The target was a bacterial putative pre-16S rRNA nuclease.

Target sequence: MGRVLALDWGRVRIGVALSDPTGSLASPYRTLSARPRETFLRELAGILREEEVELVLIGLPLHMNGSEGESAEAARALAAEVETLGVPVRLWDERLSSFTAESNLREAGRKPSRDKARVDRVAAAILLQEFLDSGES

Starting minibinder: MTEREVVIEMLRKLGITNEAILEDIVKRYKTEEEYAELVKDMGIVMAILEIRKNKEIERLLKEENQ

This is the structural model for those sequences.
Amino acid sequence: MGRVLALDWGRVRIGVALSDPTGSLASPYRTLSARPRETFLRELAGILREEEVELVLIGLPLHMNGSEGESAEAARALAAEVETLGVPVRLWDERLSSFTAESNLREAGRKPSRDKARVDRVAAAILLQEFLDSGES
Amino acid sequence: MTEREVVIEMLRKLGITNEAILEDIVKRYKTEEEYAELVKDMGIVMAILEIRKNKEIERLLKEENQ
Repeated sequence: MGRVLALDWGRVRIGVALSDPTGSLASPYRTLSARPRETFLRELAGILREEEVELVLIGLPLHMNGSEGESAEAARALAAEVETLGVPVRLWDERLSSFTAESNLREAGRKPSRDKARVDRVAAAILLQEFLDSGES
Repeated sequence: MTEREVVIEMLRKLGITNEAILEDIVKRYKTEEEYAELVKDMGIVMAILEIRKNKEIERLLKEENQ
């Protein structure tokens, strides 16, 4: 498995994480502005080329009963746009993670981060690491 | 020690020991401020991953006791 990039979608900010070239370890990379969408896509395309990304993972936020809401619809729309950049896209069910980044930090005995951008990119890295650990291809 | 060497050592203390992976992560940054953000970010990630591993161990132990 080559380098994978993960997006943690939001209306205002999108967290970005990258794996190493062998697809073993996820690390937080950047937090990008979600708007304007064309600017975001241009920045993402640059990252995909520079880092030679082979797969883009996008979190799919579902309700606990498995139904999709407005956030899941937005994630699917983003996936369609990212596919036009020439790198395969995979939607990944966020219900497989039982915690938000803030909830996980409280359990670790750490204060929740007041830096929302950090929270977003850390969440992207956790999502990516779950995918890498799952053995999915 | 250079700033780069200090950051690599801090990442090793967080449990990242593969040299190729360490080099890949660190090469993305140039400034002391960027390095500090990287270490903070990775510290949070590794702490969260440790919680997940501990919960999986607890789950497996409960299955063994049944």

All structures and effects described here came from computation, and none was measured experimentally.

## Round 1: K40E

K40E left predicted affinity essentially unchanged from the starting design, which remained the reference. Lys40, in the binder's third helix, had rested against the target's Arg118 despite their like charges. Glutamate kept the contact and removed the mismatch but formed no salt bridge, which may be why nothing was gained.

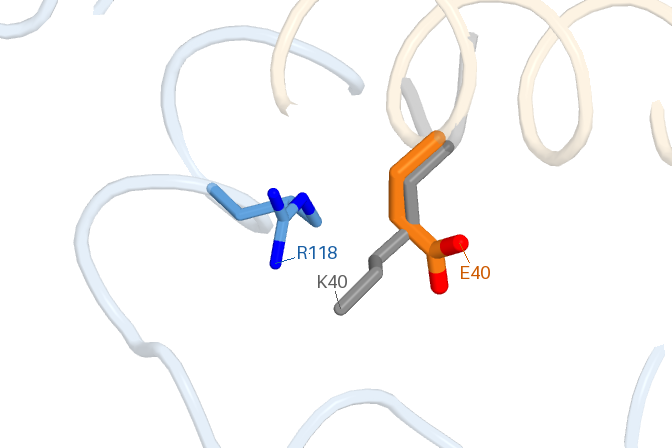
K40E beside target Arg118, with the old side chain in gray, the new one in orange and target residues in blue. Here and below, any dashes link polar atoms that lie close in one sampled model; only those that persist from model to model count as bonds in the text.

## Round 2: D41K

D41K ranked worse than the reference and was dropped. Asp41, also in helix 3, had formed salt bridges with the target's Arg118 and Arg121. Lysine still touched both but could pair with neither, and the binder's Glu37 lost its bridges to them too. A positive charge probably suited this spot between arginines poorly.

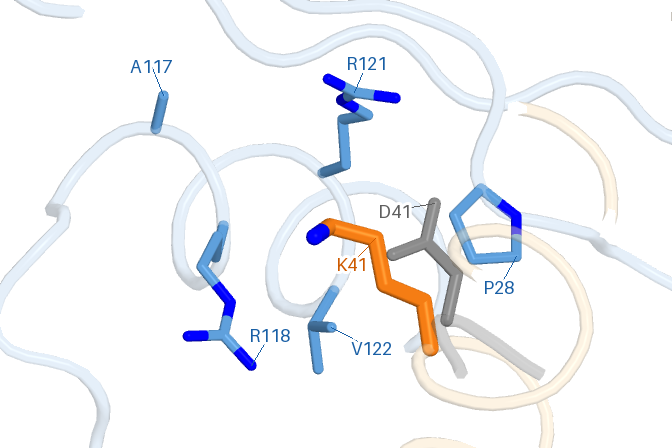
D41K among target Pro28, Arg118, Arg121 and Val122.

## Round 3: A47K

A47K was predicted to be tolerated, without improving on the reference. Ala47 in helix 3 had touched target Arg110, whereas lysine found no lasting partner. Binder Ile48 also lost target Leu105, and binder Ile51 lost target Asn104, so these particular contacts appeared dispensable.

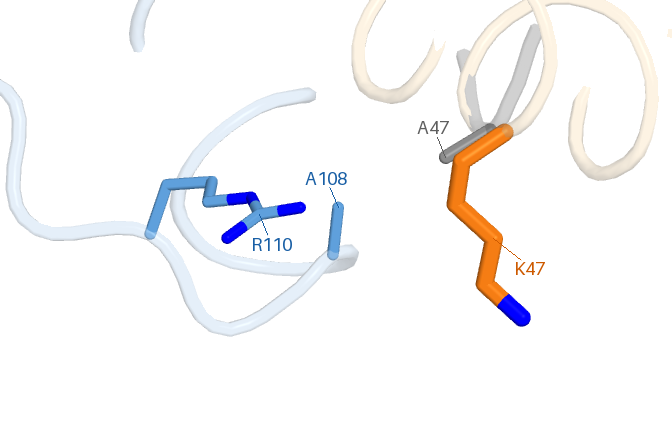
A47K with target Ala108 and Arg110.

## Round 4: D24N+I25V

The double change D24N+I25V, in helix 2, scored far below the reference. Asp24 had made a salt bridge with target Arg3, and neutral asparagine offered only a hydrogen bond. Ile25 had leaned on target Ser27, while the shorter valine merely grazed target Leu25. Either the lost charge pair or the looser packing could have been responsible.

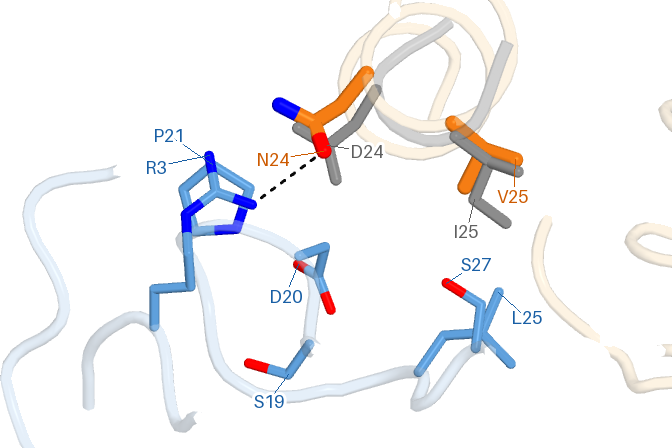
D24N+I25V near target Arg3, Asp20, Pro21, Leu25 and Ser27.

## Round 5: R52M

Predicted affinity was higher with R52M, and this design became the reference. Arg52 in helix 3 had only brushed the target's Ile126 and Glu130. Methionine settled against both and reached target Thr100, while binder Lys55 gained a hydrogen bond to target Asn104. A flexible, nonpolar side chain probably covered the surface around Ile126 better than a charged one that prefers water.

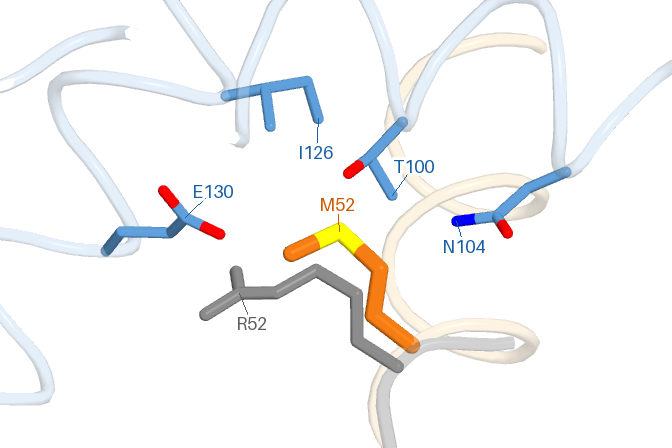
R52M with target Thr100, Asn104, Ile126 and Glu130.

## Round 6: E37Q

E37Q scored level with the reference and was not kept. Glu37 in helix 3 had bridged to the target's Arg118 and Arg121, but also lay near its Asp115. Glutamine simply rested against Arg121. Losing attraction and repulsion together may have balanced out, especially as binder Asp41 still paired with both arginines.

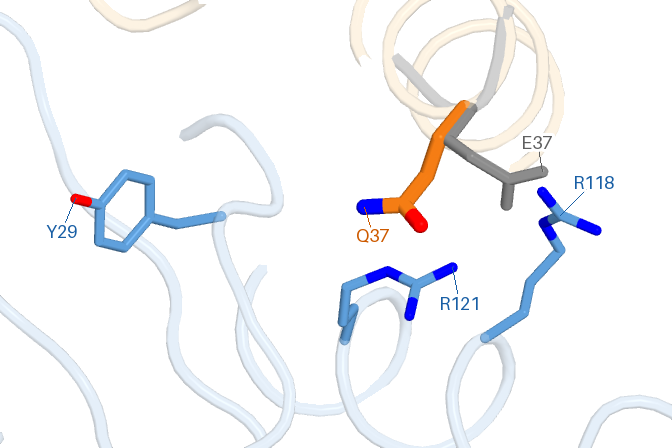
E37Q alongside target Tyr29, Arg118 and Arg121.

## Round 7: K27S+E56T

K27S+E56T was expected neither to help nor to hurt, and the reference stood. Lys27 in helix 2 had been close to the like-charged target Arg3, and serine had no stable contact there. Position 56 in helix 3 engaged the target in neither form. Relieving the apparent repulsion brought no visible benefit in this pairing.

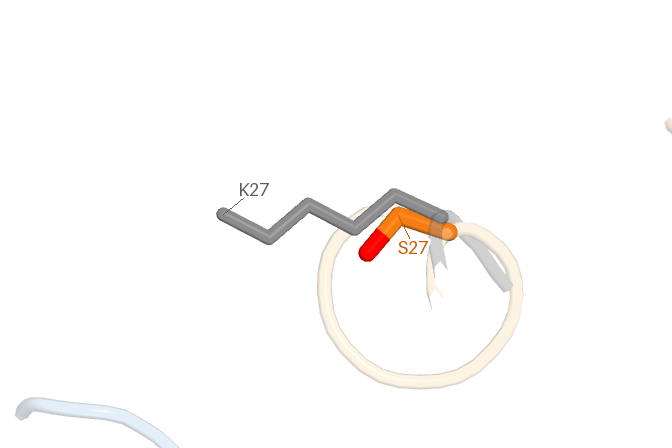
K27S, with no target residue near enough to be drawn.

## Round 8: I16V+K53N

With I16V+K53N, predicted affinity was lower, so neither change was retained. Binder loop residue 16 touched target Leu25 as either isoleucine or valine, and position 53 in helix 3 had no persistent target contact before or after. The contacts did not explain the decline.

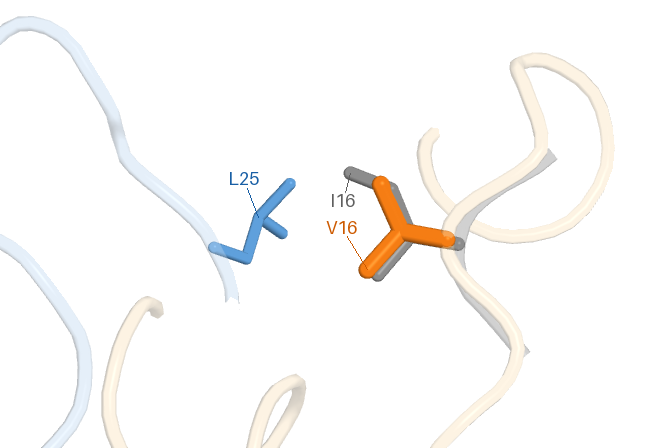
I16V next to target Leu25.

## Round 9: K62R

K62R made no appreciable difference to the ranking and was not adopted in this round. The change preserved a positive charge near the end of helix 3, where neither side chain held on to the target.

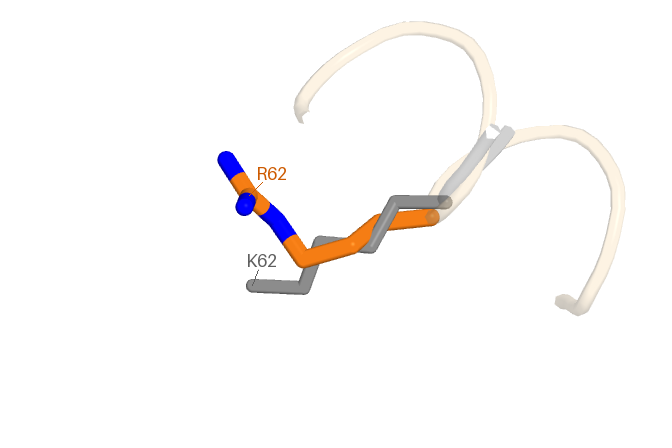
K62R, with no target residue within drawing range.

## Round 10: I8K+I16V

I8K+I16V scored on a par with the reference, which stayed in place. Position 8 in helix 1 made no lasting target contact with either side chain, and Val16 again preserved the contact with target Leu25. This suggested that the decline in round 8 involved K53N, alone or in combination, although I16V was never tested by itself.

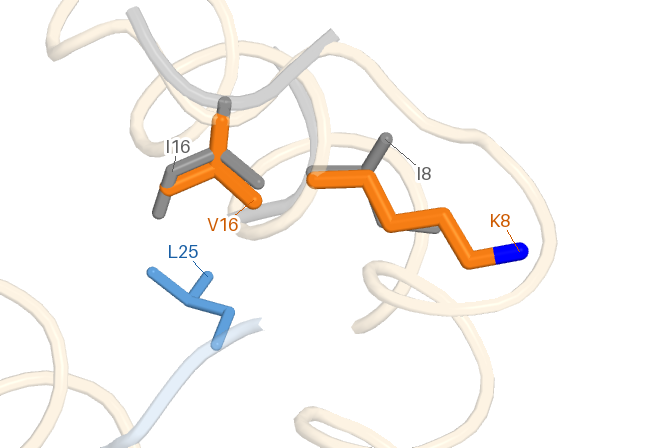
I8K+I16V, shown with target Leu25.

## Round 11: I25M+K62R

I25M+K62R ranked better, and both changes joined R52M in the reference. Arg62 still had no target partner and had been neutral alone, making I25M the likelier cause.

Yet Met25 only skimmed the target's Leu25 and Ser27, where isoleucine had sat firmly against Ser27. Nearby, the binder's loop residue Arg28 gave up its contact with target Leu18 and its hydrogen bond to Ser27, and formed a salt bridge with target Glu51. The benefit may therefore have come indirectly, through this rearrangement.

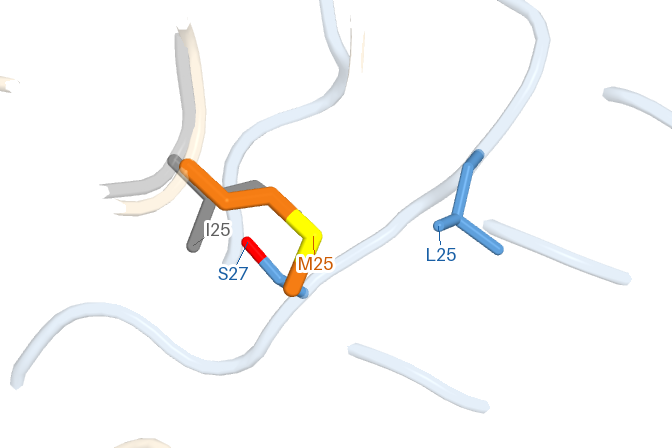
I25M beside target Leu25 and Ser27.

## Round 12: D24Q+I51Y

D24Q+I51Y was predicted to be severely damaging and was discarded. Gln24 stayed against target Pro21 but lacked aspartate's salt bridge to Arg3. In helix 3, Ile51 had lain against the target's Asn104 and Ala108; tyrosine exchanged Ala108 for Glu107, to which it hydrogen-bonded. Binder Lys55 meanwhile lost both its salt bridge to Glu107 and its hydrogen bond to Asn104. With separate patches disturbed, the loss could not be assigned to one change.

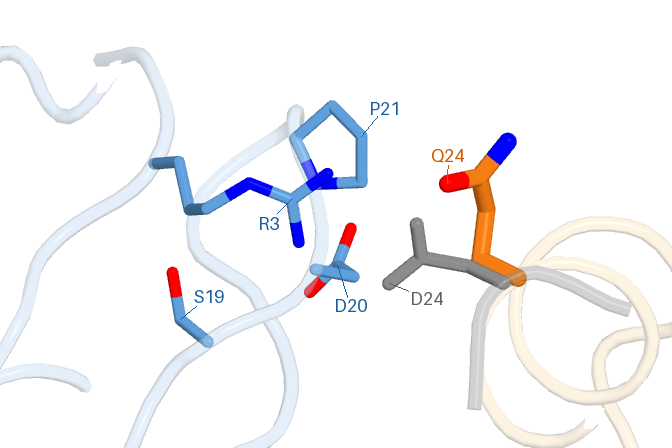
D24Q with target Arg3, Ser19, Asp20 and Pro21.

## Round 13: I48V+K55D

The helix 3 pair I48V+K55D scored below the reference. Val48 kept isoleucine's contacts with the target's Leu105 and Ile126 but traded Ala101 for Asn104. Asp55 scarcely reached target Asn104, losing lysine's hydrogen bond there and its salt bridge to Glu107. A short acid was plausibly a poor substitute for a long base opposite a glutamate, though the smaller side chain at 48 may also have contributed.

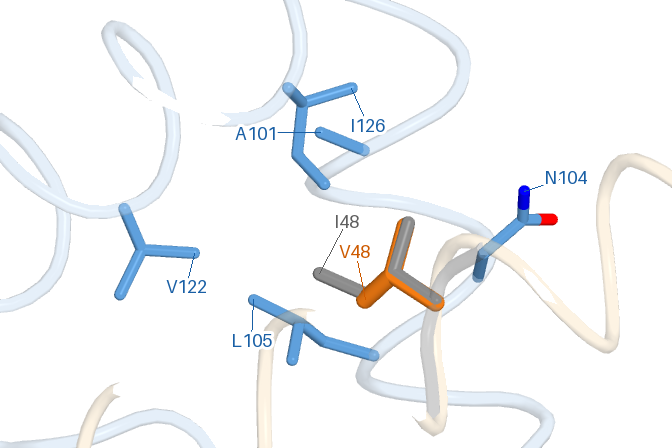
I48V among target Ala101, Asn104, Leu105, Val122 and Ile126.

## Round 14: R28Q+D41E

R28Q+D41E was expected to hurt and was not carried forward. Gln28 stayed against target Tyr29 but lost the salt bridge to target Glu51. Glu41 preserved the bridges to the target's Arg118 and Arg121, yet binder Ile44 came away from Arg118 and binder Val45 from target Pro28. The longer acid may have unsettled the neighboring packing, but its effect could not be separated from that of R28Q.

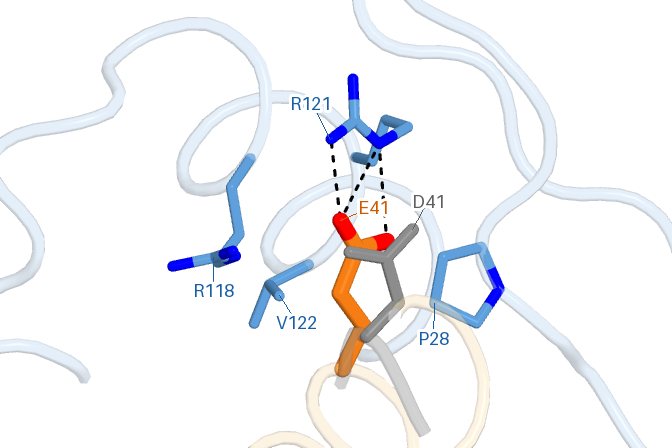
D41E with target Pro28, Arg118, Arg121 and Val122.

## Round 15: R28I+I51Y

Predicted affinity was far lower for R28I+I51Y than for the reference. Ile28 lay against the target's Leu18 and Tyr29 but could not pair with its Glu51. The binder's Tyr51 made no stable target contact, while its Ile48 lost target Ala101 and its Lys55 lost the hydrogen bond to target Asn104. Both designs containing I51Y had fallen steeply, suggesting that the ring fitted badly, although each had also replaced a salt-bridging residue.

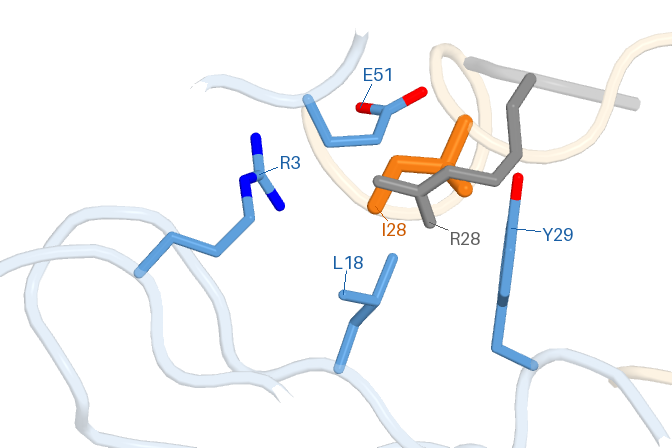
R28I near target Arg3, Leu18, Tyr29 and Glu51.

## Round 16: I21F+K27R

I21F+K27R, in helix 2, was predicted to be tolerated but did not displace the reference. Phe21 kept isoleucine's contacts with the target's Asp20 and Leu25 and added Ser27. Arg27, still near target Arg3, took over the salt bridge to target Glu51 from binder Arg28, which returned to the target's Leu18 and Ser27. The bridge had thus only changed hands, perhaps explaining the even result.

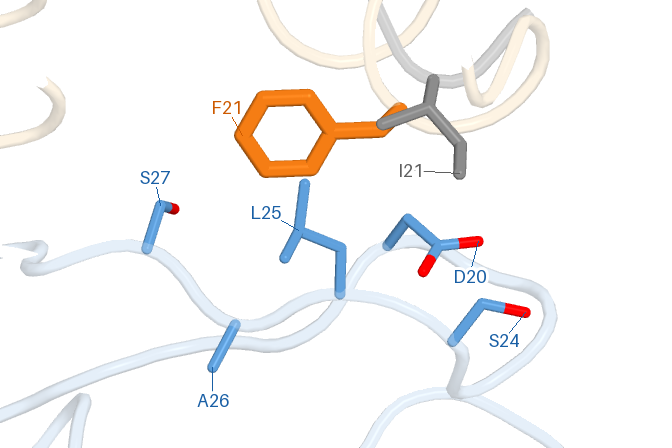
I21F with target Asp20, Ser24, Leu25, Ala26 and Ser27.

## The resulting design

The best design came from round 11, carried I25M+R52M+K62R and ranked better than the start, with a confidently predicted interface.

Final sequence: MTEREVVIEMLRKLGITNEAILEDMVKRYKTEEEYAELVKDMGIVMAILEIMKNKEIERLLREENQ

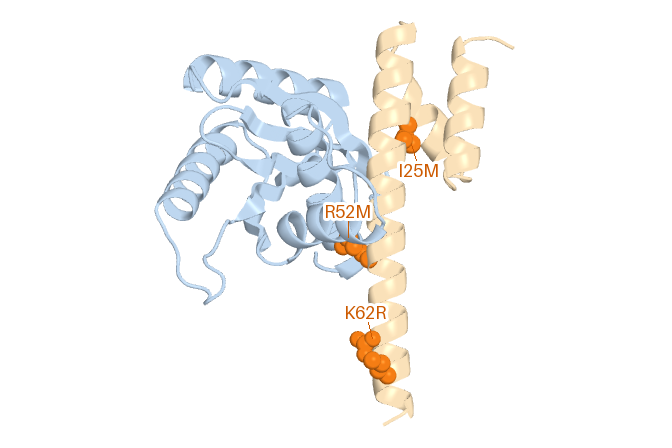
The whole final complex, with the target in pale blue, the binder in pale orange and the side chains of I25M+R52M+K62R as orange spheres.

## What the predictions favored

The predictions favored a nonpolar face on binder helix 3, with Ile44, Val45, Ile48, Leu49 and Met52 covering the target around Leu105, Val122 and Ile126. Methionine at 52 was the only change predicted to be advantageous alone. Near target Leu25, hydrophobic residues at binder positions 16, 21 and 25 formed another patch, with some latitude in size at 16 and 21 and an apparent preference for methionine at 25.

Around this packing, the favored designs matched the target's charges: binder Asp41 with Arg118 and Arg121, Asp24 with Arg3, Lys55 with Glu107, and an arginine at 28 or 27 with Glu51. Of these positions only 41 was changed alone, so the evidence for the others was less direct. Removing like-charge neighbors at binder positions 27, 37 and 40 brought no predicted gain.

The predictions argued against lysine at 41 and, from paired changes only, against a neutral amide at 24, an uncharged residue at 28, a bulky tyrosine at 51 and an acid at 55.